User: What surface of adenain, from Trichonephila clavipes, does this minibinder cover?
Target: MDGNQIQFILSHDPVTAPFFRGVYASDTIPILKKKSTIVVNLDASSQPGSHWLAFYHENNCIEFFDSYGYPPEYYGEGFRDFVSKFSTVSWNCIPFQSPTSNVCGAYCIYFIFKRSQGNSMYSITNTLLHCQKNDFRIFQFVKKRYGVRMIFRQ
Starting binder: MLKGFIDLETGVAYIDLEGFSKSDRKKLRKLLKEFFPVLKRINKRYFSERGFAVSEKDKKEFKKLIKKFEKLAKEAKKDPIKFEIVFEK

Predicted structure:
Amino acid sequence: MDGNQIQFILSHDPVTAPFFRGVYASDTIPILKKKSTIVVNLDASSQPGSHWLAFYHENNCIEFFDSYGYPPEYYGEGFRDFVSKFSTVSWNCIPFQSPTSNVCGAYCIYFIFKRSQGNSMYSITNTLLHCQKNDFRIFQFVKKRYGVRMIFRQ
Amino acid sequence: MLKGFIDLETGVAYIDLEGFSKSDRKKLRKLLKEFFPVLKRINKRYFSERGFAVSEKDKKEFKKLIKKFEKLAKEAKKDPIKFEIVFEK
Repeated sequence: MDGNQIQFILSHDPVTAPFFRGVYASDTIPILKKKSTIVVNLDASSQPGSHWLAFYHENNCIEFFDSYGYPPEYYGEGFRDFVSKFSTVSWNCIPFQSPTSNVCGAYCIYFIFKRSQGNSMYSITNTLLHCQKNDFRIFQFVKKRYGVRMIFRQ
Repeated sequence: MLKGFIDLETGVAYIDLEGFSKSDRKKLRKLLKEFFPVLKRINKRYFSERGFAVSEKDKKEFKKLIKKFEKLAKEAKKDPIKFEIVFEK
């Protein structure tokens, strides 16, 4: 799943489109002032994407979702500096995605979809924590809802 | 009162940054780097050992880092941060 697919999906889903601001490289993360969601590629704009990350912003509070379970600071100064501008920072501190699977973009779509529906970060992480085979479930969610041609790899 | 927690039972972590200067936030960033090897080890175990990832050694390392974090908050002359770690219930 590439950035163009993520951009298209989240910009055209009536649940996510009102808040979705776009897909960005790690060195082009925009200023967020309103209720909004973004997807960020781990790599800088000059490099191919290797991992997808999601943010949710509301009321100067920033939420970071990483399917591998690392904090934003793990990914470098750009992410650390970005989240440090806000009054609070929340993130998922446990992994959900297997290190061998290729579904990080699907996880970002799932998080943004659920968050845009009004589910809290706690509710979303609690559901993922108590479910088995999340990689396949998340893959199936995106494939079924959006009809996207994807190859599940674990 | 400033708040921070890492809750491995719910899978959510949180830090209240309100009131920290840019300089103090940089110090927090440096402390978090000491945490990354432990996080990497825990994340690997989480999949290979089906969620039984946090050893007593890891808990000790978490507690040391929290103590450093609380000391930094106290030196910044803010309200004491109560930083909680929940490993299991």

Advisor: Binder strand 2 pairs with the target strand running from Thr88 to Asn92. Binder helix 1 lies across the target's Tyr68 to Ser84 stretch and its Pro95 loop. All structures and outcomes here come from computation, with nothing measured. Among the residues we discuss, those numbered 68 and above belong to the target, and the rest to the binder. The starting design is our first reference.

User: What does L8A+N43L do? Leu8 grazes Cys93 and Ile94, while Asn43 hydrogen-bonds to the Tyr68 backbone and rests on Tyr70 and Pro95.

Advisor: It is predicted to diminish binding greatly, and no reliable pose emerges. Leucine cannot make Asn43's side-chain hydrogen bond, which may contribute, though trimming Leu8 could matter too.

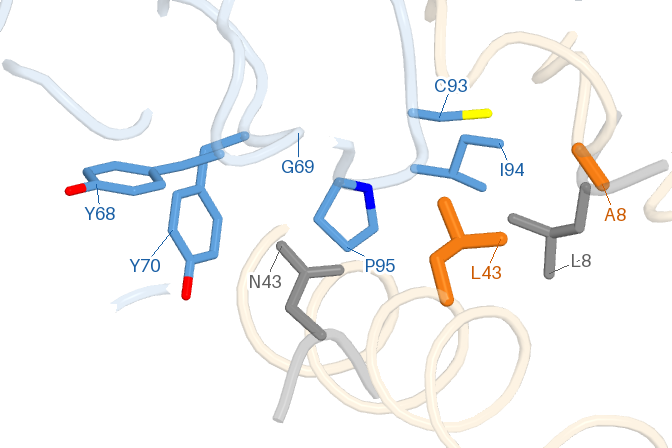
L8A+N43L laid onto the reference pose near target Tyr68, Tyr70 and Cys93, with old side chains gray, new ones orange and target residues blue. These views use one predicted model apiece and draw its polar contacts as dashes; the text counts only contacts that most of the models share.

User: And D7P+L8N? Both original residues brush Cys93.

Advisor: That is a large predicted loss, with no dependable placement. Such light contacts don't explain it, but proline removes a backbone NH and may distort binder strand 1.

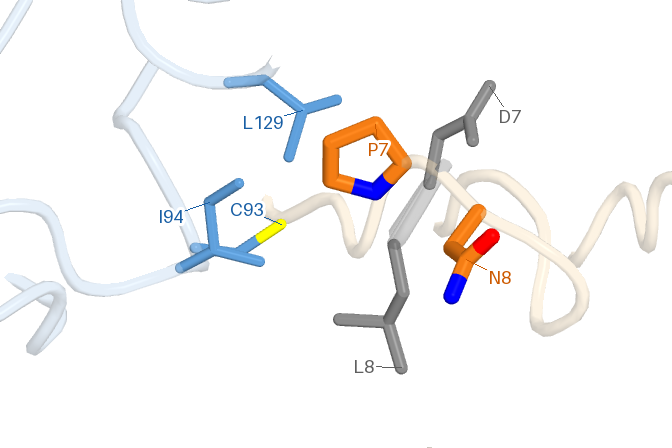
D7P+L8N laid onto the reference pose near target Cys93 and Ile94.

User: What about E9P+T10V? Glu9 just reaches Leu129, and Thr10 has a backbone hydrogen bond with Thr125.

Advisor: Predicted binding falls sharply, and the pose is uncertain. Proline may constrain the loop leading into the binder's pairing strand.

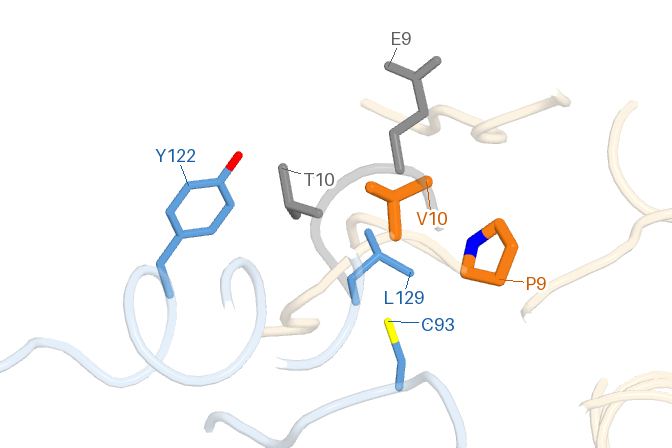
E9P+T10V near target Tyr122 and Leu129.

User: How does V12I+E18Q+F36Y+L39I fare? Val12 touches Tyr122 and Thr125, Glu18 bonds to Ser87, Phe36 lies against Glu73 and Tyr74, and Leu39 meets Pro71.

Advisor: It gives a predicted loss. Ile12 adds Met121, but Gln18 lacks the backbone pairing with Ser87. Tyr36 bonds to the Tyr74 backbone, Ile39 shifts to Gly69, Tyr70 and Pro95, and Asn43 loses its bond to Tyr68. The helix seems to settle less favorably.

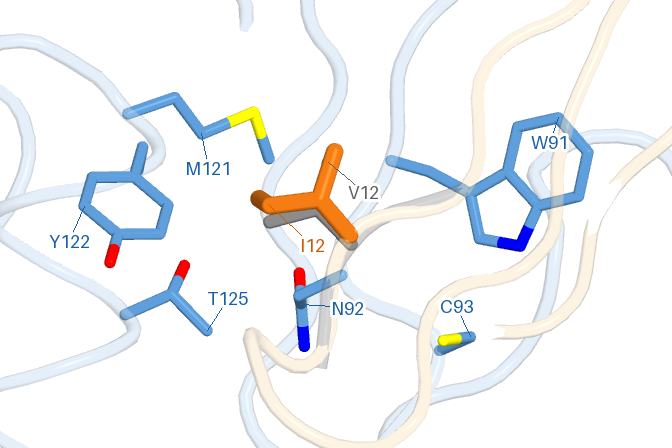
V12I beside target Met121, Tyr122 and Thr125.

User: And E9I+G11M? Glu9 skims Leu129, and Gly11 pairs its backbone with Cys93.

Advisor: This is predicted to diminish binding severely, leaving no trustworthy pose. Glycine may supply a backbone shape or close approach that methionine cannot, although the loss of Glu9 may also count.

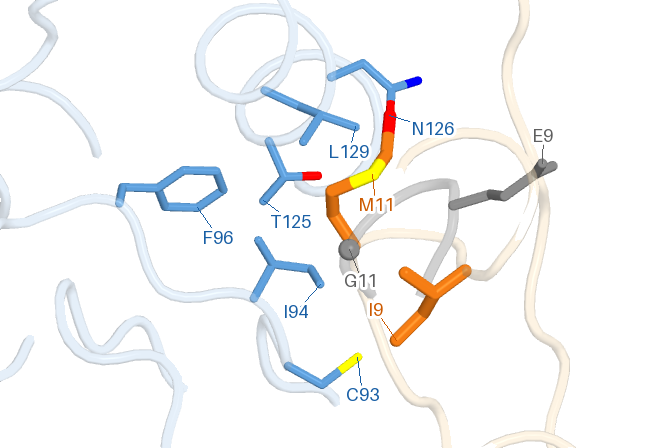
E9I+G11M near target Cys93, Thr125 and Leu129.

User: What follows from D7S+L17V+R25P+F47I? Asp7 grazes Cys93, Leu17 touches Ser84 and pairs with Ser87, Arg25 bonds to the Ser84 backbone, and Phe47 spans Pro95 through Pro99.

Advisor: A large predicted loss follows. Ser7 changes little and Val17 adds Thr88 and Val89, but Pro25 has no lasting contact and Ile47 keeps only Pro95 and Pro99. Helix 1 probably loosens at both ends, and proline may also bend it.

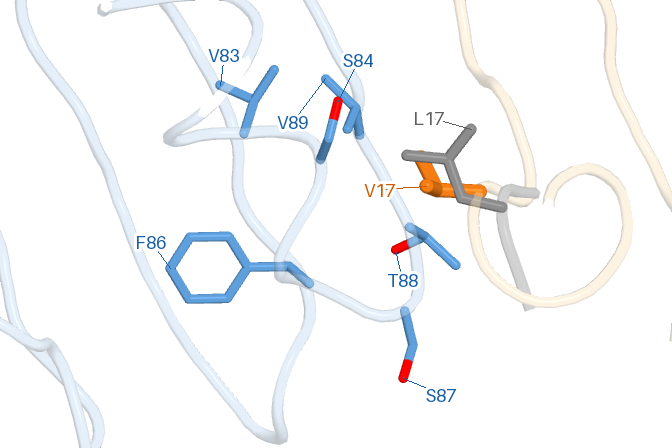
L17V among target Ser84, Ser87, Thr88 and Val89.

User: Consider D7Y+E9V, where the old residues only brush Cys93 and Leu129.

Advisor: The predicted loss is large, with no reliable pose. The contacts offer no explanation, though these acidic residues may help shape the binder's loop.

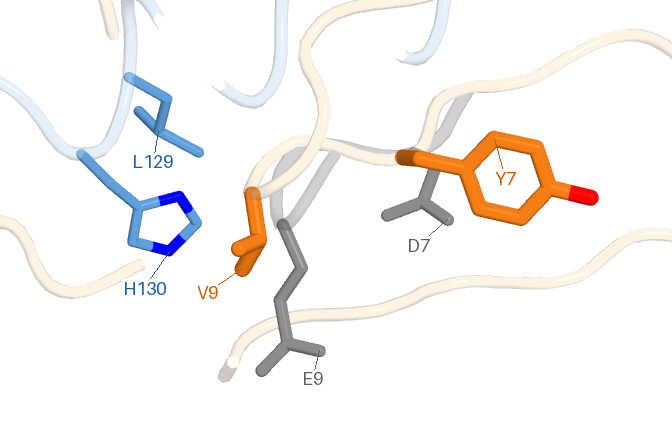
D7Y+E9V near target Leu129 and His130.

User: And I15V+L17R+E18K+F47L? Ile15 pairs with Val89 and rests on Trp91, Leu17 and Glu18 pair with Ser87, and Phe47 covers the Pro95 loop.

Advisor: Predicted binding drops steeply. Val15 keeps its contacts and Arg17 bonds to the Val83 backbone, but Lys18 loses the hydrogen bonds to Ser87, and Arg25 loses its bond to Ser84. Leu47 reaches only the prolines, suggesting that a flat ring covers this loop better.

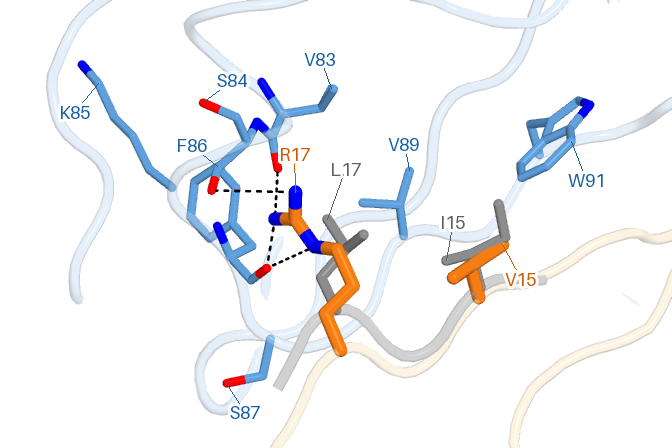
I15V+L17R near target Val83, Ser87, Val89 and Trp91.

User: How about I15R+R25L+K40V+Y46V? Ile15 lies on Trp91, Arg25 bonds to Ser84, Lys40 touches Tyr70, and Tyr46 meets Ile94 and Pro95.

Advisor: It is predicted to diminish binding greatly, and the binder finds no clear position. Putting a charge at a hydrophobic contact could be costly, as could shortening the other side chains.

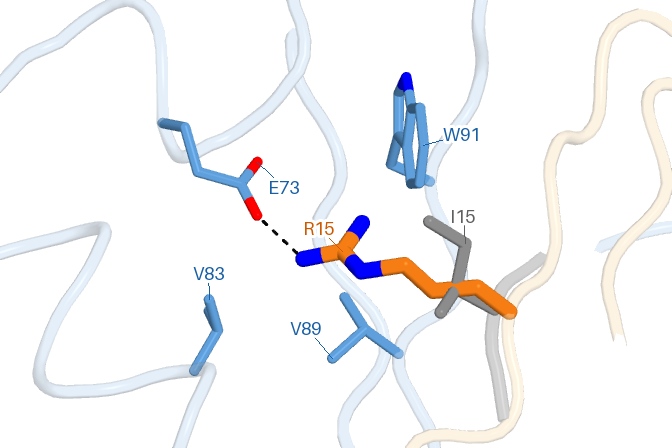
I15R near target Val89 and Trp91.

User: What of D7Y+F47L? Asp7 skims Cys93, and Phe47 stretches from Pro95 to Pro99.

Advisor: This is a large predicted loss without a dependable pose. It fits a need for the ring, but D7Y also appears in another poorly placed variant, so either mutation could be responsible.

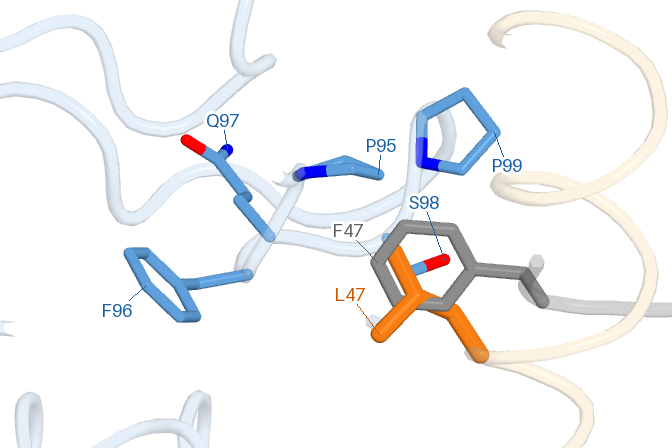
F47L against the target loop from Pro95 to Pro99.

User: What does T10I+K33E do? Thr10 has its backbone bond with Thr125, and Lys33 sits close to Arg80.

Advisor: It is predicted to boost binding, and both mutations carry into a new reference. Glu33 forms a salt bridge with Arg80, replacing a pairing of like charges, while Ile10 trades the Thr125 bond for packing on Tyr122. Both plausibly help, and they outweigh or offset the loss of Glu18's backbone bond to Ser87.

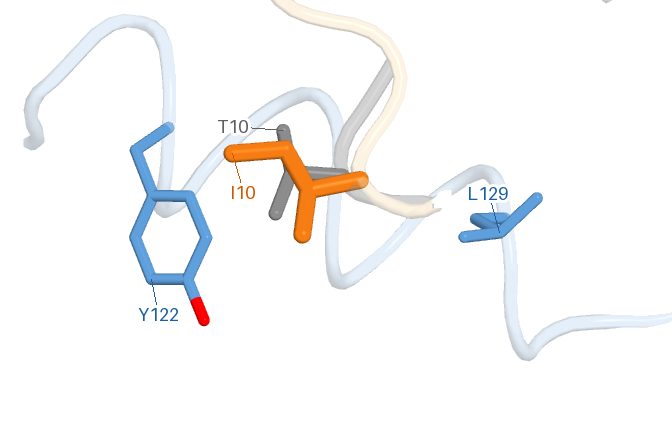
T10I near target Tyr122 and Leu129.

User: And V12I+R29H+L39I+K40E on that reference? Val12 touches Met121, Tyr122 and Thr125. Arg29 forms a salt bridge with Glu73 and packs against Arg80 and its neighbors. Leu39 meets Tyr70 and Pro71, and Lys40 meets Tyr70 and Tyr74.

Advisor: The result is a predicted gain, so this becomes the reference. His29 hydrogen-bonds to Glu73 with less positive charge beside Arg80, Glu40 hydrogen-bonds to Tyr74, and Glu18 regains its backbone pairing. The isoleucines keep the same partners and also occur in an earlier losing variant, so the polar changes may matter more, though none is isolated.

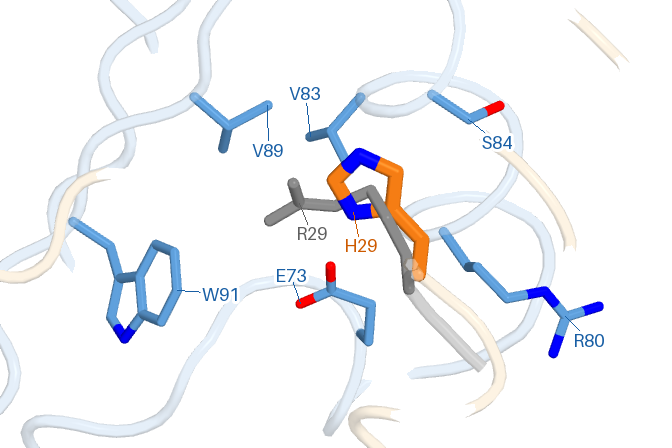
R29H among target Glu73, Arg80, Ser84 and Val89.

User: How does Y14E+E18N+R25Q+E33V compare? Tyr14 rests on Thr88, Glu18 pairs with Ser87, Arg25 now bonds to the Lys85 and Phe86 backbone, and Glu33 engages Arg80.

Advisor: Predicted binding declines heavily. Glu14 adds a bond to Ser90, but Asn18 bonds to Ser87 without the backbone pairing, Gln25 merely grazes Ser84, and Val33 has no stable partner. Losing the salt bridge and Arg25's bonds probably loosens the helix.

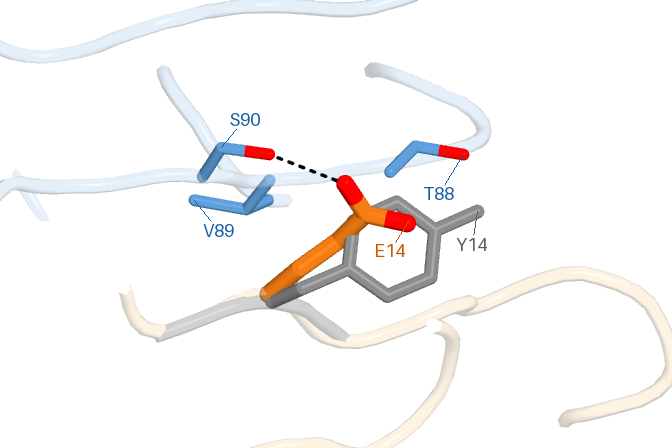
Y14E beside target Thr88, Val89 and Ser90.

User: And L8I+R25Q? Leu8 now packs against Cys93, while Arg25 touches Ser84 and bonds to the backbone just beyond.

Advisor: That is predicted to diminish binding. Ile8 moves to Ile94, Gln25 only brushes Ser84 and Phe86, and Glu18 loses its backbone pairing. Glutamine likely lacks arginine's reach to the backbone carbonyls, though L8I may share the cost.

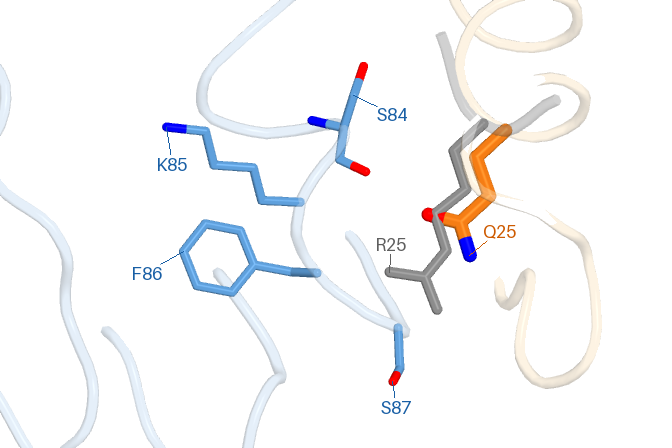
R25Q near target Ser84, Lys85 and Phe86.

User: What about I12E+L17I+H29L+N43Y? Ile12 covers Met121, Tyr122 and Thr125, Leu17 pairs with Ser87, His29 bonds to Glu73, and Asn43 bonds to the Tyr68 and Gly69 backbone.

Advisor: It brings a predicted loss. Ile17 adds Ser84 and Phe86, and Tyr43 bonds to the Gly69 and Cys93 backbone. However, Glu12 retains only Met121 and Leu29 cannot bond to Glu73. Placing a charge on a largely hydrophobic patch and removing a polar partner may outweigh the additions.

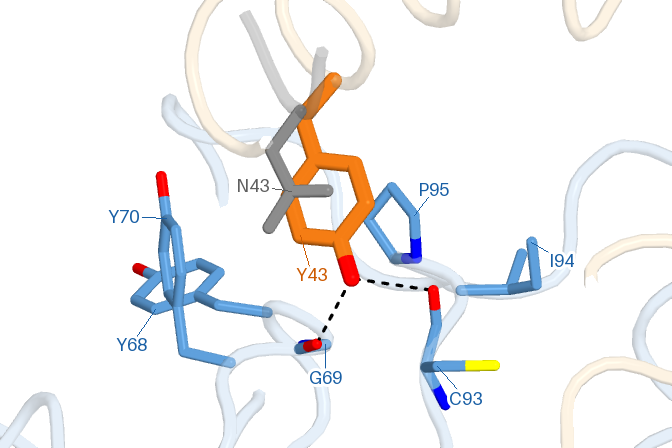
N43Y among target Tyr68, Gly69, Cys93 and Pro95.

User: And E9Q+I15Q+E18N+F36L? Glu9 grazes Leu129, Ile15 rests on Trp91, Glu18 pairs with Ser87, and Phe36 lies across Pro71, Glu73 and Tyr74.

Advisor: A large predicted loss results, with no reliable pose. Polar Gln15 and smaller Leu36 may weaken hydrophobic packing, though the other mutations cannot be excluded.

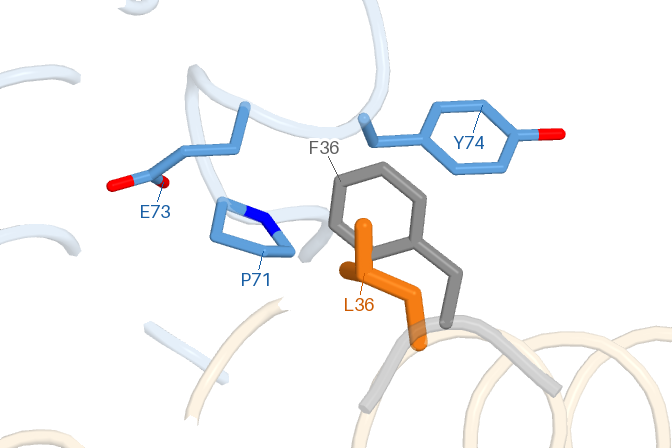
F36L near target Pro71, Glu73 and Tyr74.

User: Which design is best overall, and what does this target want?

Advisor: The best carries T10I+V12I+R29H+K33E+L39I+K40E, a large predicted gain over the start, with a confidently modelled interface.
Final binder: MLKGFIDLEIGIAYIDLEGFSKSDRKKLHKLLEEFFPVIERINKRYFSERGFAVSEKDKKEFKKLIKKFEKLAKEAKKDPIKFEIVFEK

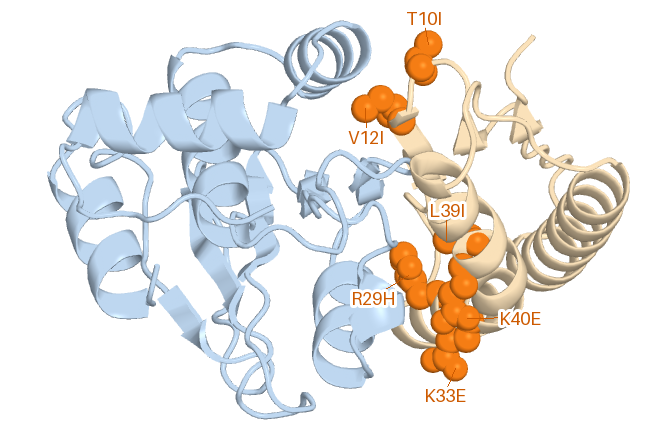
The whole final complex, with the target pale blue, the binder pale orange and side chains that differ from the start as orange spheres.

The predictions favor backbone pairing from binder Gly11, Ala13, Ile15, Leu17 and Glu18 to target Cys93, Trp91, Val89 and Ser87. They also favor hydrophobic side chains at binder positions 10 and 12 against Tyr122, and at 15 against Trp91.

Along the helix, they favor Arg25 for its reach to the target backbone, histidine at 29 facing Glu73, an acid at 33 opposite Arg80, and a hydrogen-bonding partner at 40 for Tyr74. Asn43 suits the Tyr68 and Gly69 backbone, while Phe36, Ile39 and Phe47 cover the target's tyrosine and proline patches.

Since every variant combines mutations, individual preferences remain inferences. The predictions argue against charged or polar residues at binder positions 12 and 15, positive charge facing Arg80, and smaller side chains at 25 or 47. They also discourage changing Asp7, Leu8, Glu9 or Gly11, since every variant that does so is a predicted loss.